Antibody variants against a bacterial ABM domain-containing protein

A methionine on one helix of the target, a bacterial ABM domain-containing protein, lies where loops from both chains of an antibody Fv converge. Every complex described here is a computer model, and every binding outcome is predicted from such models rather than measured.

Target sequence: MTVTRINQFKAAAGKEKDLLSFLHSLVPYISSSEGCLSCEVLQSKDNLDDFVVLEKWLSEESHQKSVENYPKENMQAAMALFAAPPKGGFFQS

Starting antibody: VH: QITLKESGPTLVKPTQTLTLTCTFSGFSPSNSLIWVSWIRQPPGKALEWLASIYTDDNKANNPSLKSRLTVTKDTSKNQVVLTMTNMDPVDTATYYCARGDLILLEAERTMIWGQGTLVTVSS VL: DIQMTQSPSSLSTSVGDRVTITCRASQDISDNVAWYQQKPGKAPKLLIYAADSLASGVASRFSGSGSGTDFTFTISSLQPEDVATYFCQQDSFQSQTFGQGTKLEIK

Predicted starting complex, target first:
Amino acid sequence: MTVTRINQFKAAAGKEKDLLSFLHSLVPYISSSEGCLSCEVLQSKDNLDDFVVLEKWLSEESHQKSVENYPKENMQAAMALFAAPPKGGFFQS
Amino acid sequence: QITLKESGPTLVKPTQTLTLTCTFSGFSPSNSLIWVSWIRQPPGKALEWLASIYTDDNKANNPSLKSRLTVTKDTSKNQVVLTMTNMDPVDTATYYCARGDLILLEAERTMIWGQGTLVTVSS
Amino acid sequence: DIQMTQSPSSLSTSVGDRVTITCRASQDISDNVAWYQQKPGKAPKLLIYAADSLASGVASRFSGSGSGTDFTFTISSLQPEDVATYFCQQDSFQSQTFGQGTKLEIK
């Protein structure tokens, strides 16, 4: 059955715009992945350093394959943008 | 599966420089972000973070120890090296390295610790 | 500098009991809390990260909750193998701070 993936990110001090730009840069890859139904980057209105990437997938397996195929080189540089490790999970209605 | 091992001297005299090497074996998934931290624990006391390294240009140090610490990594040898200058008897502790792996798009992480090595600072 | 104050410092209870350990941060750290188990003579083991996320391979009787400054670690039903010292940790990529630990024993 379809699942929703929610990933939460917190920007390091002064990196809010850079993190927003980085998360948006992931959307073409995620959206074009097999089994991806939607991908949206959200920023908290109350805490501008808080972000969510909201994804819908045909299955958890589809999401896992997309993650496995993503080139890690771009991600290692992104470590400087985070205040802490991201948090994520799967949800269903 | 990844394993870690700390290596270096177990006895150091006051004022000397301690050099510890963390060697890791095993594989991370190609999509993992990795970092290595050094943590110490004096006998019977709490854990104290010393330093972390993400890339050669992205490091963090405990501010109270920053002037004494250098951390470097050698990816070709799967090693991270901690250097701590001007050792004192209060620096006697078990020293651990720990490796974190993060799969960013899944936001899943693991944290693997070495067994630790006791370093005694004594004349 | 962020301080982590852990309570209680020791706890003695029975197999099957619910165990609760708390940790208070000196300032808002969102959900950047990890919980570790350390058995005598062994390295710490990660149980919970991001306040409430269970680490891979960790038994479901372990859980965490909280946000901001007040955090709770729970063992839903204490088992004999859970005798250990438990630590909370503030874990940002720029700094880390550990609580002083809670020694857990079985009566």

Antibody residues are marked HC (heavy chain) or LC (light chain), and unmarked residues belong to the target. Numbering runs sequentially along each chain. Each round is compared with the parent sequence, the best design up to that point.

Round 1. HC Leu105, in CDR-H3, rests against Val67, Tyr70 and Met75 and makes backbone hydrogen bonds to Asn7 and His63. Does HC L105S weaken or strengthen the grip on the target? Prediction: It strengthens it. HC Ser105 lies against Gln64 and Val67, and both it and HC Leu104 form backbone hydrogen bonds to Arg5, while HC Leu104 leaves Phe22 and Phe82. The small, polar side chain probably lets the loop settle beside the Arg5 strand. The change is carried forward.

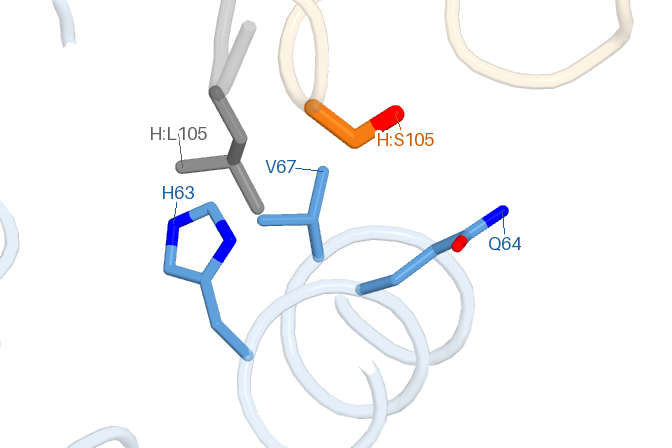
HC L105S beside His63, Gln64 and Val67, with the old binder laid onto the new pose, the old side chain gray, the new one orange and target residues blue. The close-ups each come from a single predicted structure, whose polar contacts are dashed; some don't hold up in repeat predictions, and the text doesn't count them.

Round 2. In CDR-H1, HC Pro29 grazes Lys72, and HC Leu33 nestles among Met75, Gln76 and Met79. Would HC P29D with HC L33S disrupt binding? Prediction: Yes, severely. The variant cannot be placed on the target reliably, so its contacts are unknown. Removing a hydrophobic partner for the methionines could be costly, as could replacing a rigid proline with a charge. The parent sequence stays.

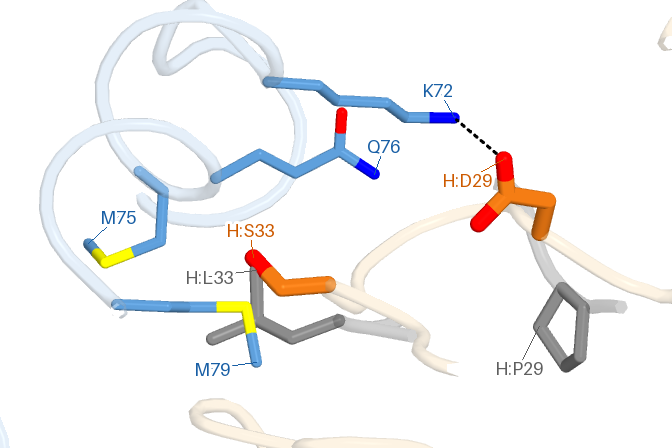
HC P29D and HC L33S, shown with Lys72, Met75, Gln76 and Met79.

Round 3. HC Glu106, in CDR-H3, has no consistent target contact in the parent sequence. Could HC E106S cost the binder some of its grip? Prediction: No, the grip stays about as before. Serine finds no steady partner either, suggesting that the acidic side chain contributes little here. The change is not kept.

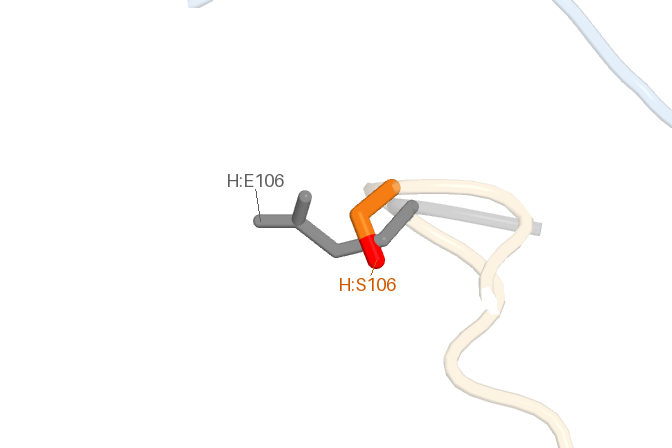
HC E106S, with no target residue near enough to be drawn.

Round 4. HC Pro29 makes only glancing contact with Lys72. Does the HC P29Q variant bind less well than the parent sequence? Prediction: No, about as well. Glutamine makes no lasting contact, and HC Leu104 loses touch with Met75. Proline thus seems dispensable, which casts suspicion on HC L33S in round 2, although aspartate at HC position 29 remains untested alone. The parent sequence is retained.

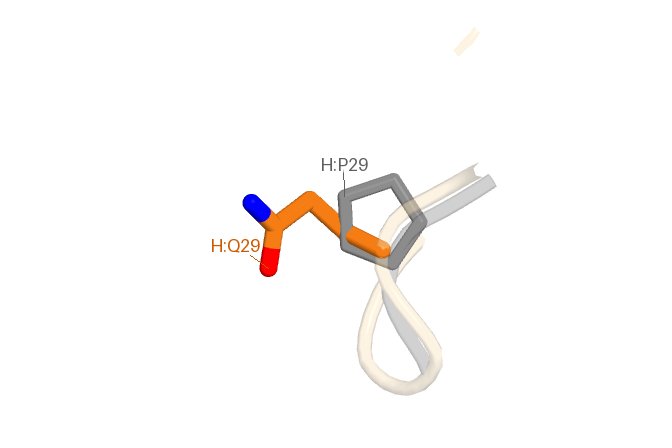
HC P29Q, with no target residue within drawing distance.

Round 5. HC Ile34 makes a backbone hydrogen bond to Gln76, while HC Leu104 makes one to Arg5 and touches Val67 and Met75. LC Phe93, in CDR-L3, covers Met79 and the loop from Phe82 to Pro85. Do HC I34Q, HC L104I and LC F93V together render the binder less effective? Prediction: Yes, far less effective. No trustworthy arrangement of the complex emerges. Isoleucine and valine branch close to the backbone and may distort their loops, while glutamine replaces a hydrophobic residue, but no single change can be blamed. All are dropped.

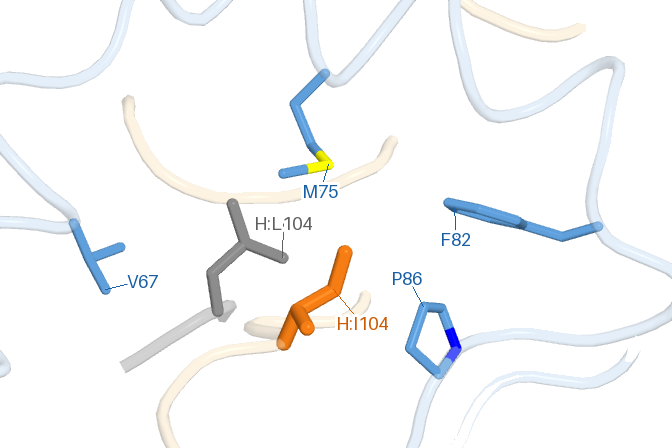
HC L104I near Val67, Met75, Phe82 and Pro86, with the variant laid onto the earlier design's pose.

Round 6. LC Asn32, in CDR-L1, only just reaches Ala84. Is LC N32F an upgrade? Prediction: Yes, an upgrade. The ring lies against Lys10, Ala83 and Ala84. Alanine methyl groups and the hydrocarbon stem of lysine offer a nonpolar surface, which phenylalanine probably covers better than a short amide does. The change joins the parent sequence.

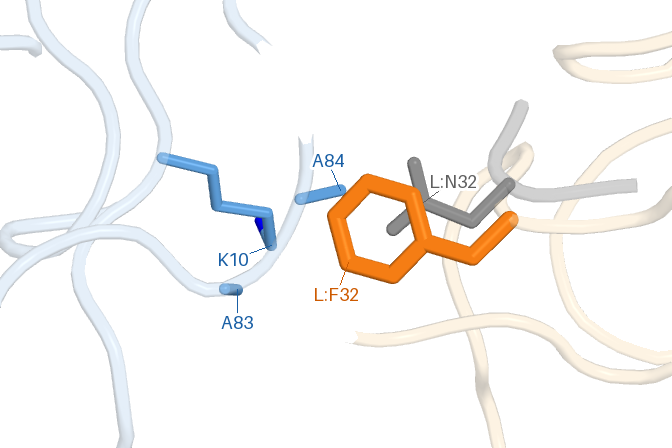
LC N32F, shown with Lys10, Ala83 and Ala84.

Round 7. HC Ser105 touches Gln64 and Val67 and has a backbone hydrogen bond to Arg5. Does the reversal HC S105L weaken or strengthen the grip? Prediction: It weakens it. Leucine reaches Tyr29, Val67 and Tyr70, and its backbone bonds to Asn7 instead. HC Leu104 returns to Phe22 and Phe82 and loses its own bond to Arg5. The added hydrophobic contact apparently does not repay this rearrangement, and serine stays.

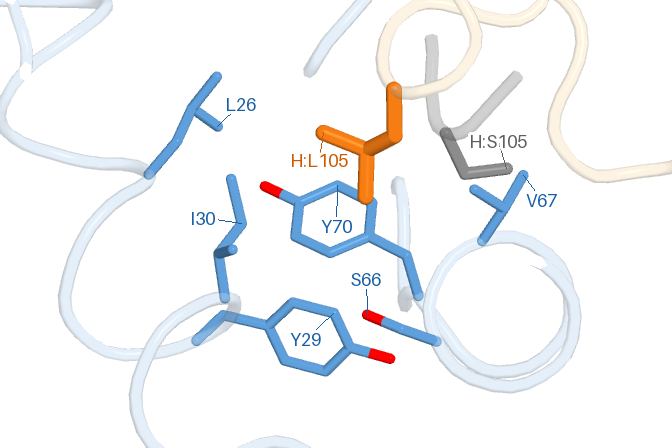
HC S105L among Leu26, Tyr29, Ile30, Val67 and Tyr70, with the old binder laid onto the new pose.

Round 8. LC Phe93 covers Met79 and Phe82 through Pro85, bonding backbone to backbone with Ala83. Would LC F93L disrupt binding? Prediction: No, binding looks undisturbed. Leucine keeps all these contacts except Phe82, and LC Ser92 gains a hydrogen bond to the Ala83 backbone. A sizeable hydrophobic side chain seems sufficient, aromatic or not. The parent sequence keeps phenylalanine.

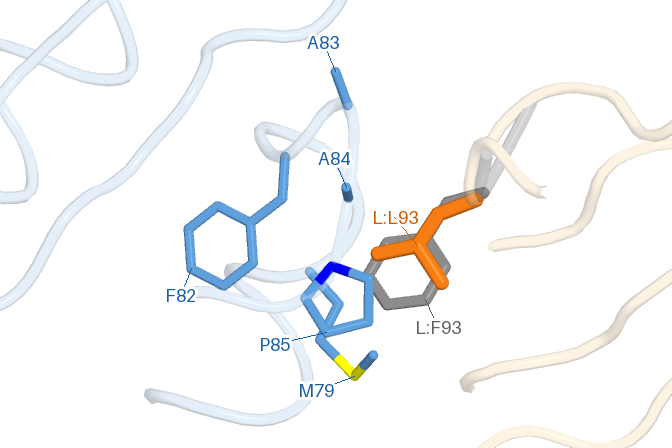
LC F93L, shown with Met79 and Phe82 through Pro85.

Round 9. HC Leu33 sits against Met75, Gln76 and Met79. Could HC L33F cost the binder some of its grip? Prediction: Yes, the grip loosens greatly. Phenylalanine retains those neighbours and adds Phe82 and Pro86, while HC Ser32 loses a backbone hydrogen bond to Lys72. The bulkier ring may displace CDR-H1, though the contacts hardly explain so large an effect. Leucine is retained.

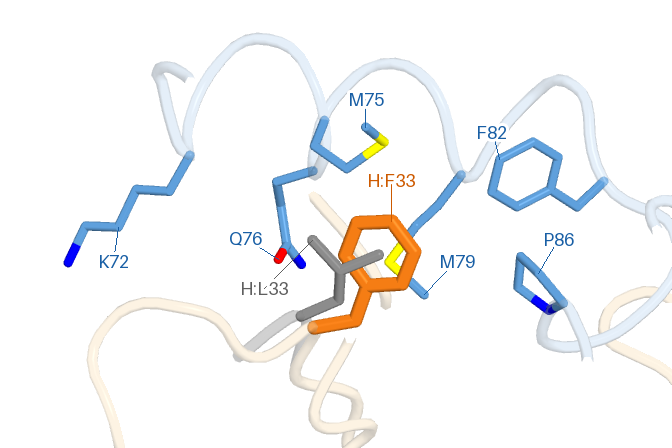
HC L33F, shown with Lys72, Met75, Gln76, Met79, Phe82 and Pro86.

Round 10. HC Tyr54, in CDR-H2, touches Met79 and makes a backbone hydrogen bond to Gln76. HC Ser105 contacts Arg5, Gln64 and Val67, and LC Asp91 brushes Ala84. Does the variant with HC Y54F, HC S105L and LC D91S bind less well than the parent sequence? Prediction: Yes, less well. The antibody shifts, and HC Phe54 and HC Ile34 both lack their bonds to Gln76. HC Leu105 meets Leu26, Val67 and Tyr70, while LC Ser91 still skims Ala84. Round 7 makes the leucine a likely contributor, without clearing the other changes. None is kept.

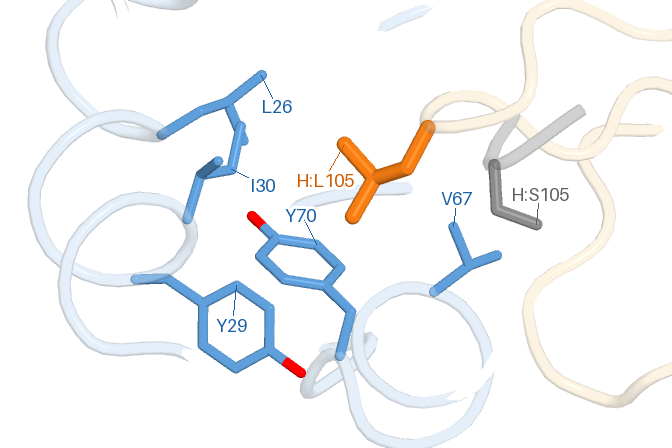
HC S105L near Leu26, Tyr29, Ile30, Val67 and Tyr70, with the old binder overlaid on the new pose.

Round 11. HC Asn58, in CDR-H2, touches Ala80, and HC Glu106 now grazes Arg5. Do HC N58Y and HC E106S render the binder less effective? Prediction: No, more effective. Tyrosine spans Met79 and Ala80, HC Ser106 lightly touches Arg5 and Gly88, and HC Ser105 leaves Val67. Since HC E106S was neutral in round 3, the ring on this nonpolar patch is a plausible cause, but that test used a different parent sequence. Both changes are carried forward.

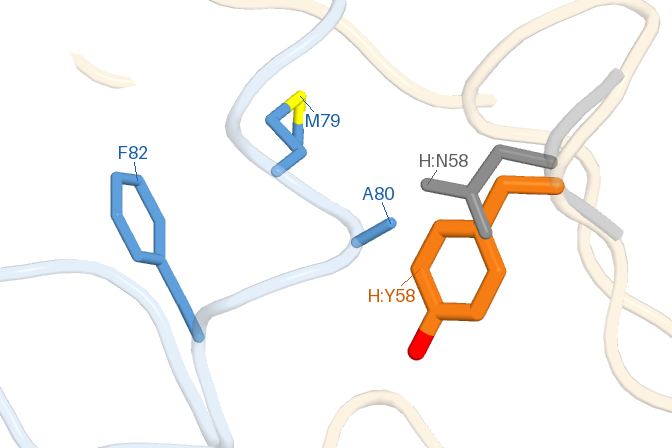
HC N58Y, shown with Met79, Ala80 and Phe82.

Round 12. HC Leu33 contacts Met75, Gln76 and Met79, HC Tyr58 covers Met79 and Ala80, and LC Ser92 brushes Ala83. Is the combination of HC L33Y, HC Y58S and LC S92T an upgrade? Prediction: No, a large downgrade. The modelled placement is too uncertain to give contacts. A ring at HC position 33 echoes round 9 and may crowd the helix, although the other changes could also matter. The parent sequence stands.

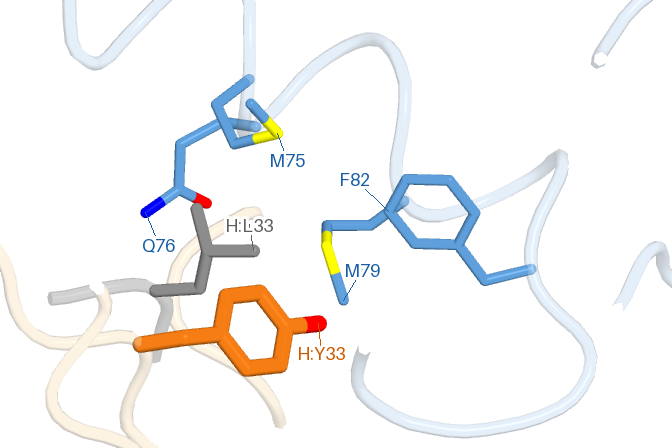
HC L33Y, shown with Met75, Gln76, Met79 and Phe82.

Round 13. HC Tyr58 lies over Met79 and Ala80, and HC Ser105 holds its backbone bond to Arg5. Do HC Y58N and HC S105L together weaken or strengthen the grip? Prediction: They weaken it. Asparagine reaches only Ala80. Leucine trades Arg5 for Leu26, Tyr29, Ile30, Val67 and Tyr70, and HC Leu104 moves from Val67 to Phe9, Phe22 and Phe82. This resembles the rearrangement in round 7, with the lost ring possibly adding to the cost. Neither change is kept.

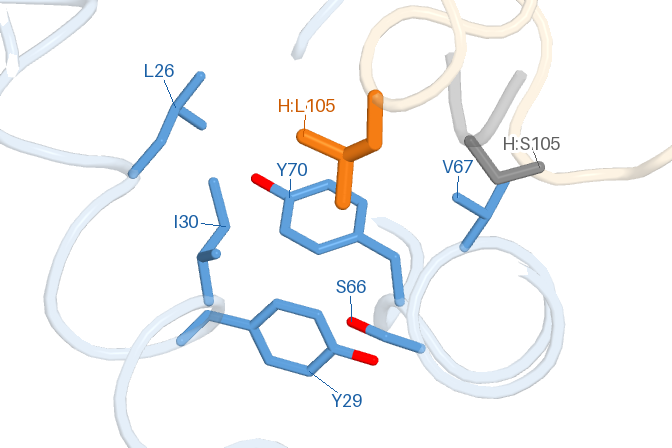
HC S105L beside Leu26, Tyr29, Ile30, Ser66, Val67 and Tyr70, with the old binder laid onto the new pose.

Round 14. HC Tyr58 touches Met79 and Ala80, while HC Ser106 skims Arg5 and Gly88. Would HC Y58M with HC S106V disrupt binding? Prediction: Yes, binding is weakened. Both new residues keep the same neighbours, so the contacts do not explain the result. Methionine's flexibility or valine's branching might be responsible. Both changes are discarded.

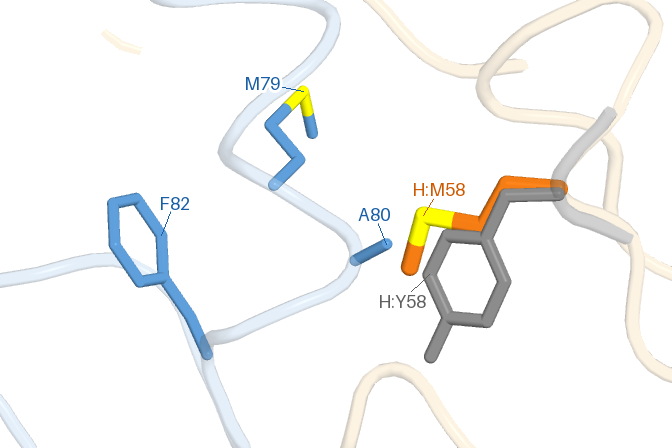
HC Y58M, shown with Met79, Ala80 and Phe82.

Round 15. HC Arg109, in CDR-H3, leans on Pro85. Could HC R109L cost the binder some of its grip? Prediction: Yes, the grip loosens sharply. Leucine still touches Pro85, but the antibody moves: HC Ile34 and HC Tyr54 lose their bonds to Gln76, HC Trp35 leaves Pro85, and HC Leu104 meets Phe22 and Phe82. Arginine may therefore support the geometry of the wider interface, and it is retained.

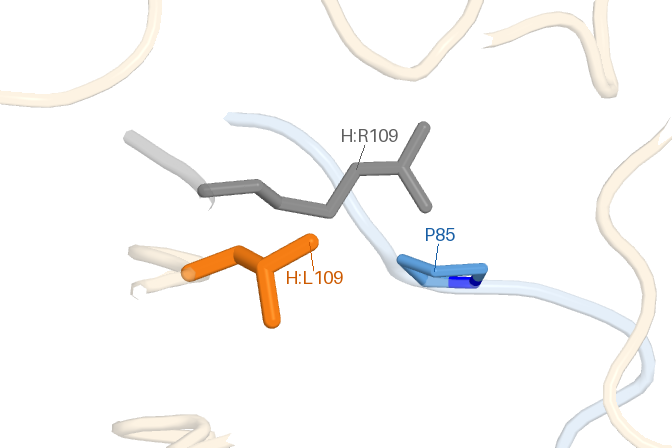
HC R109L, shown with Pro85.

Round 16. HC Tyr54 makes a backbone hydrogen bond to Gln76, HC Tyr58 covers Met79 and Ala80, and HC Ala107, in CDR-H3, rests on Lys87 and Gly88. Does the variant with HC Y54F, HC Y58D and HC A107D bind less well than the parent sequence? Prediction: No, it binds better. HC Asp107 forms a salt bridge with Arg5 and a hydrogen bond to the Gly88 backbone, while HC Ser105 loses its bond to Arg5. HC Phe54 keeps the Gln76 bond and touches Met79, and HC Asp58 contacts only Ala80. The charge pair is an attractive explanation, but no variant isolates it. All three changes are kept.

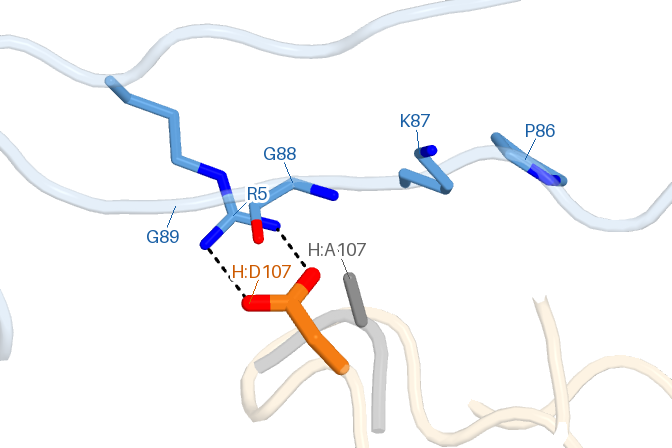
HC A107D, shown with Arg5 and Pro86 through Gly89.

The round 16 variant is the best overall and is predicted to bind far better than the starting antibody. It differs from the start by HC Y54F, HC N58D, HC L105S, HC E106S, HC A107D and LC N32F, and its interface is modelled with confidence.

Final antibody: VH: QITLKESGPTLVKPTQTLTLTCTFSGFSPSNSLIWVSWIRQPPGKALEWLASIFTDDDKANNPSLKSRLTVTKDTSKNQVVLTMTNMDPVDTATYYCARGDLILSSDERTMIWGQGTLVTVSS VL: DIQMTQSPSSLSTSVGDRVTITCRASQDISDFVAWYQQKPGKAPKLLIYAADSLASGVASRFSGSGSGTDFTFTISSLQPEDVATYFCQQDSFQSQTFGQGTKLEIK

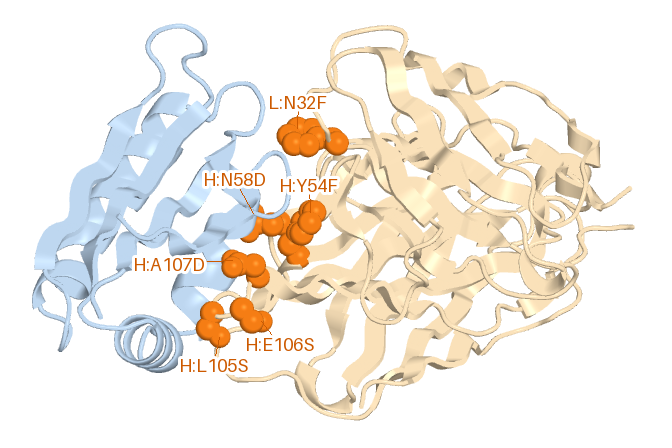
The whole final complex, with the target pale blue, the binder pale orange and side chains that differ from the start as orange spheres.

The predictions favor well-sized hydrophobic side chains around Met79 and the following loop: leucine at HC position 33, phenylalanine at LC position 32, and phenylalanine or leucine at LC position 93. HC Trp35, HC Leu102 and HC Arg109 surround Pro85, while HC Ile34 and HC Phe54 hold Gln76 through backbone hydrogen bonds. Near Arg5, the predictions favor a small serine at HC position 105 and, less certainly, aspartate at HC position 107. HC positions 29 and 106 tolerate glutamine and serine respectively, and HC position 58 need not be aromatic in the final combination.

They disfavor an aromatic ring at HC position 33 and leucine at HC positions 105 or 109. On this target, extra hydrophobic contact appears to help predicted binding when it leaves the antibody's loops seated as they are.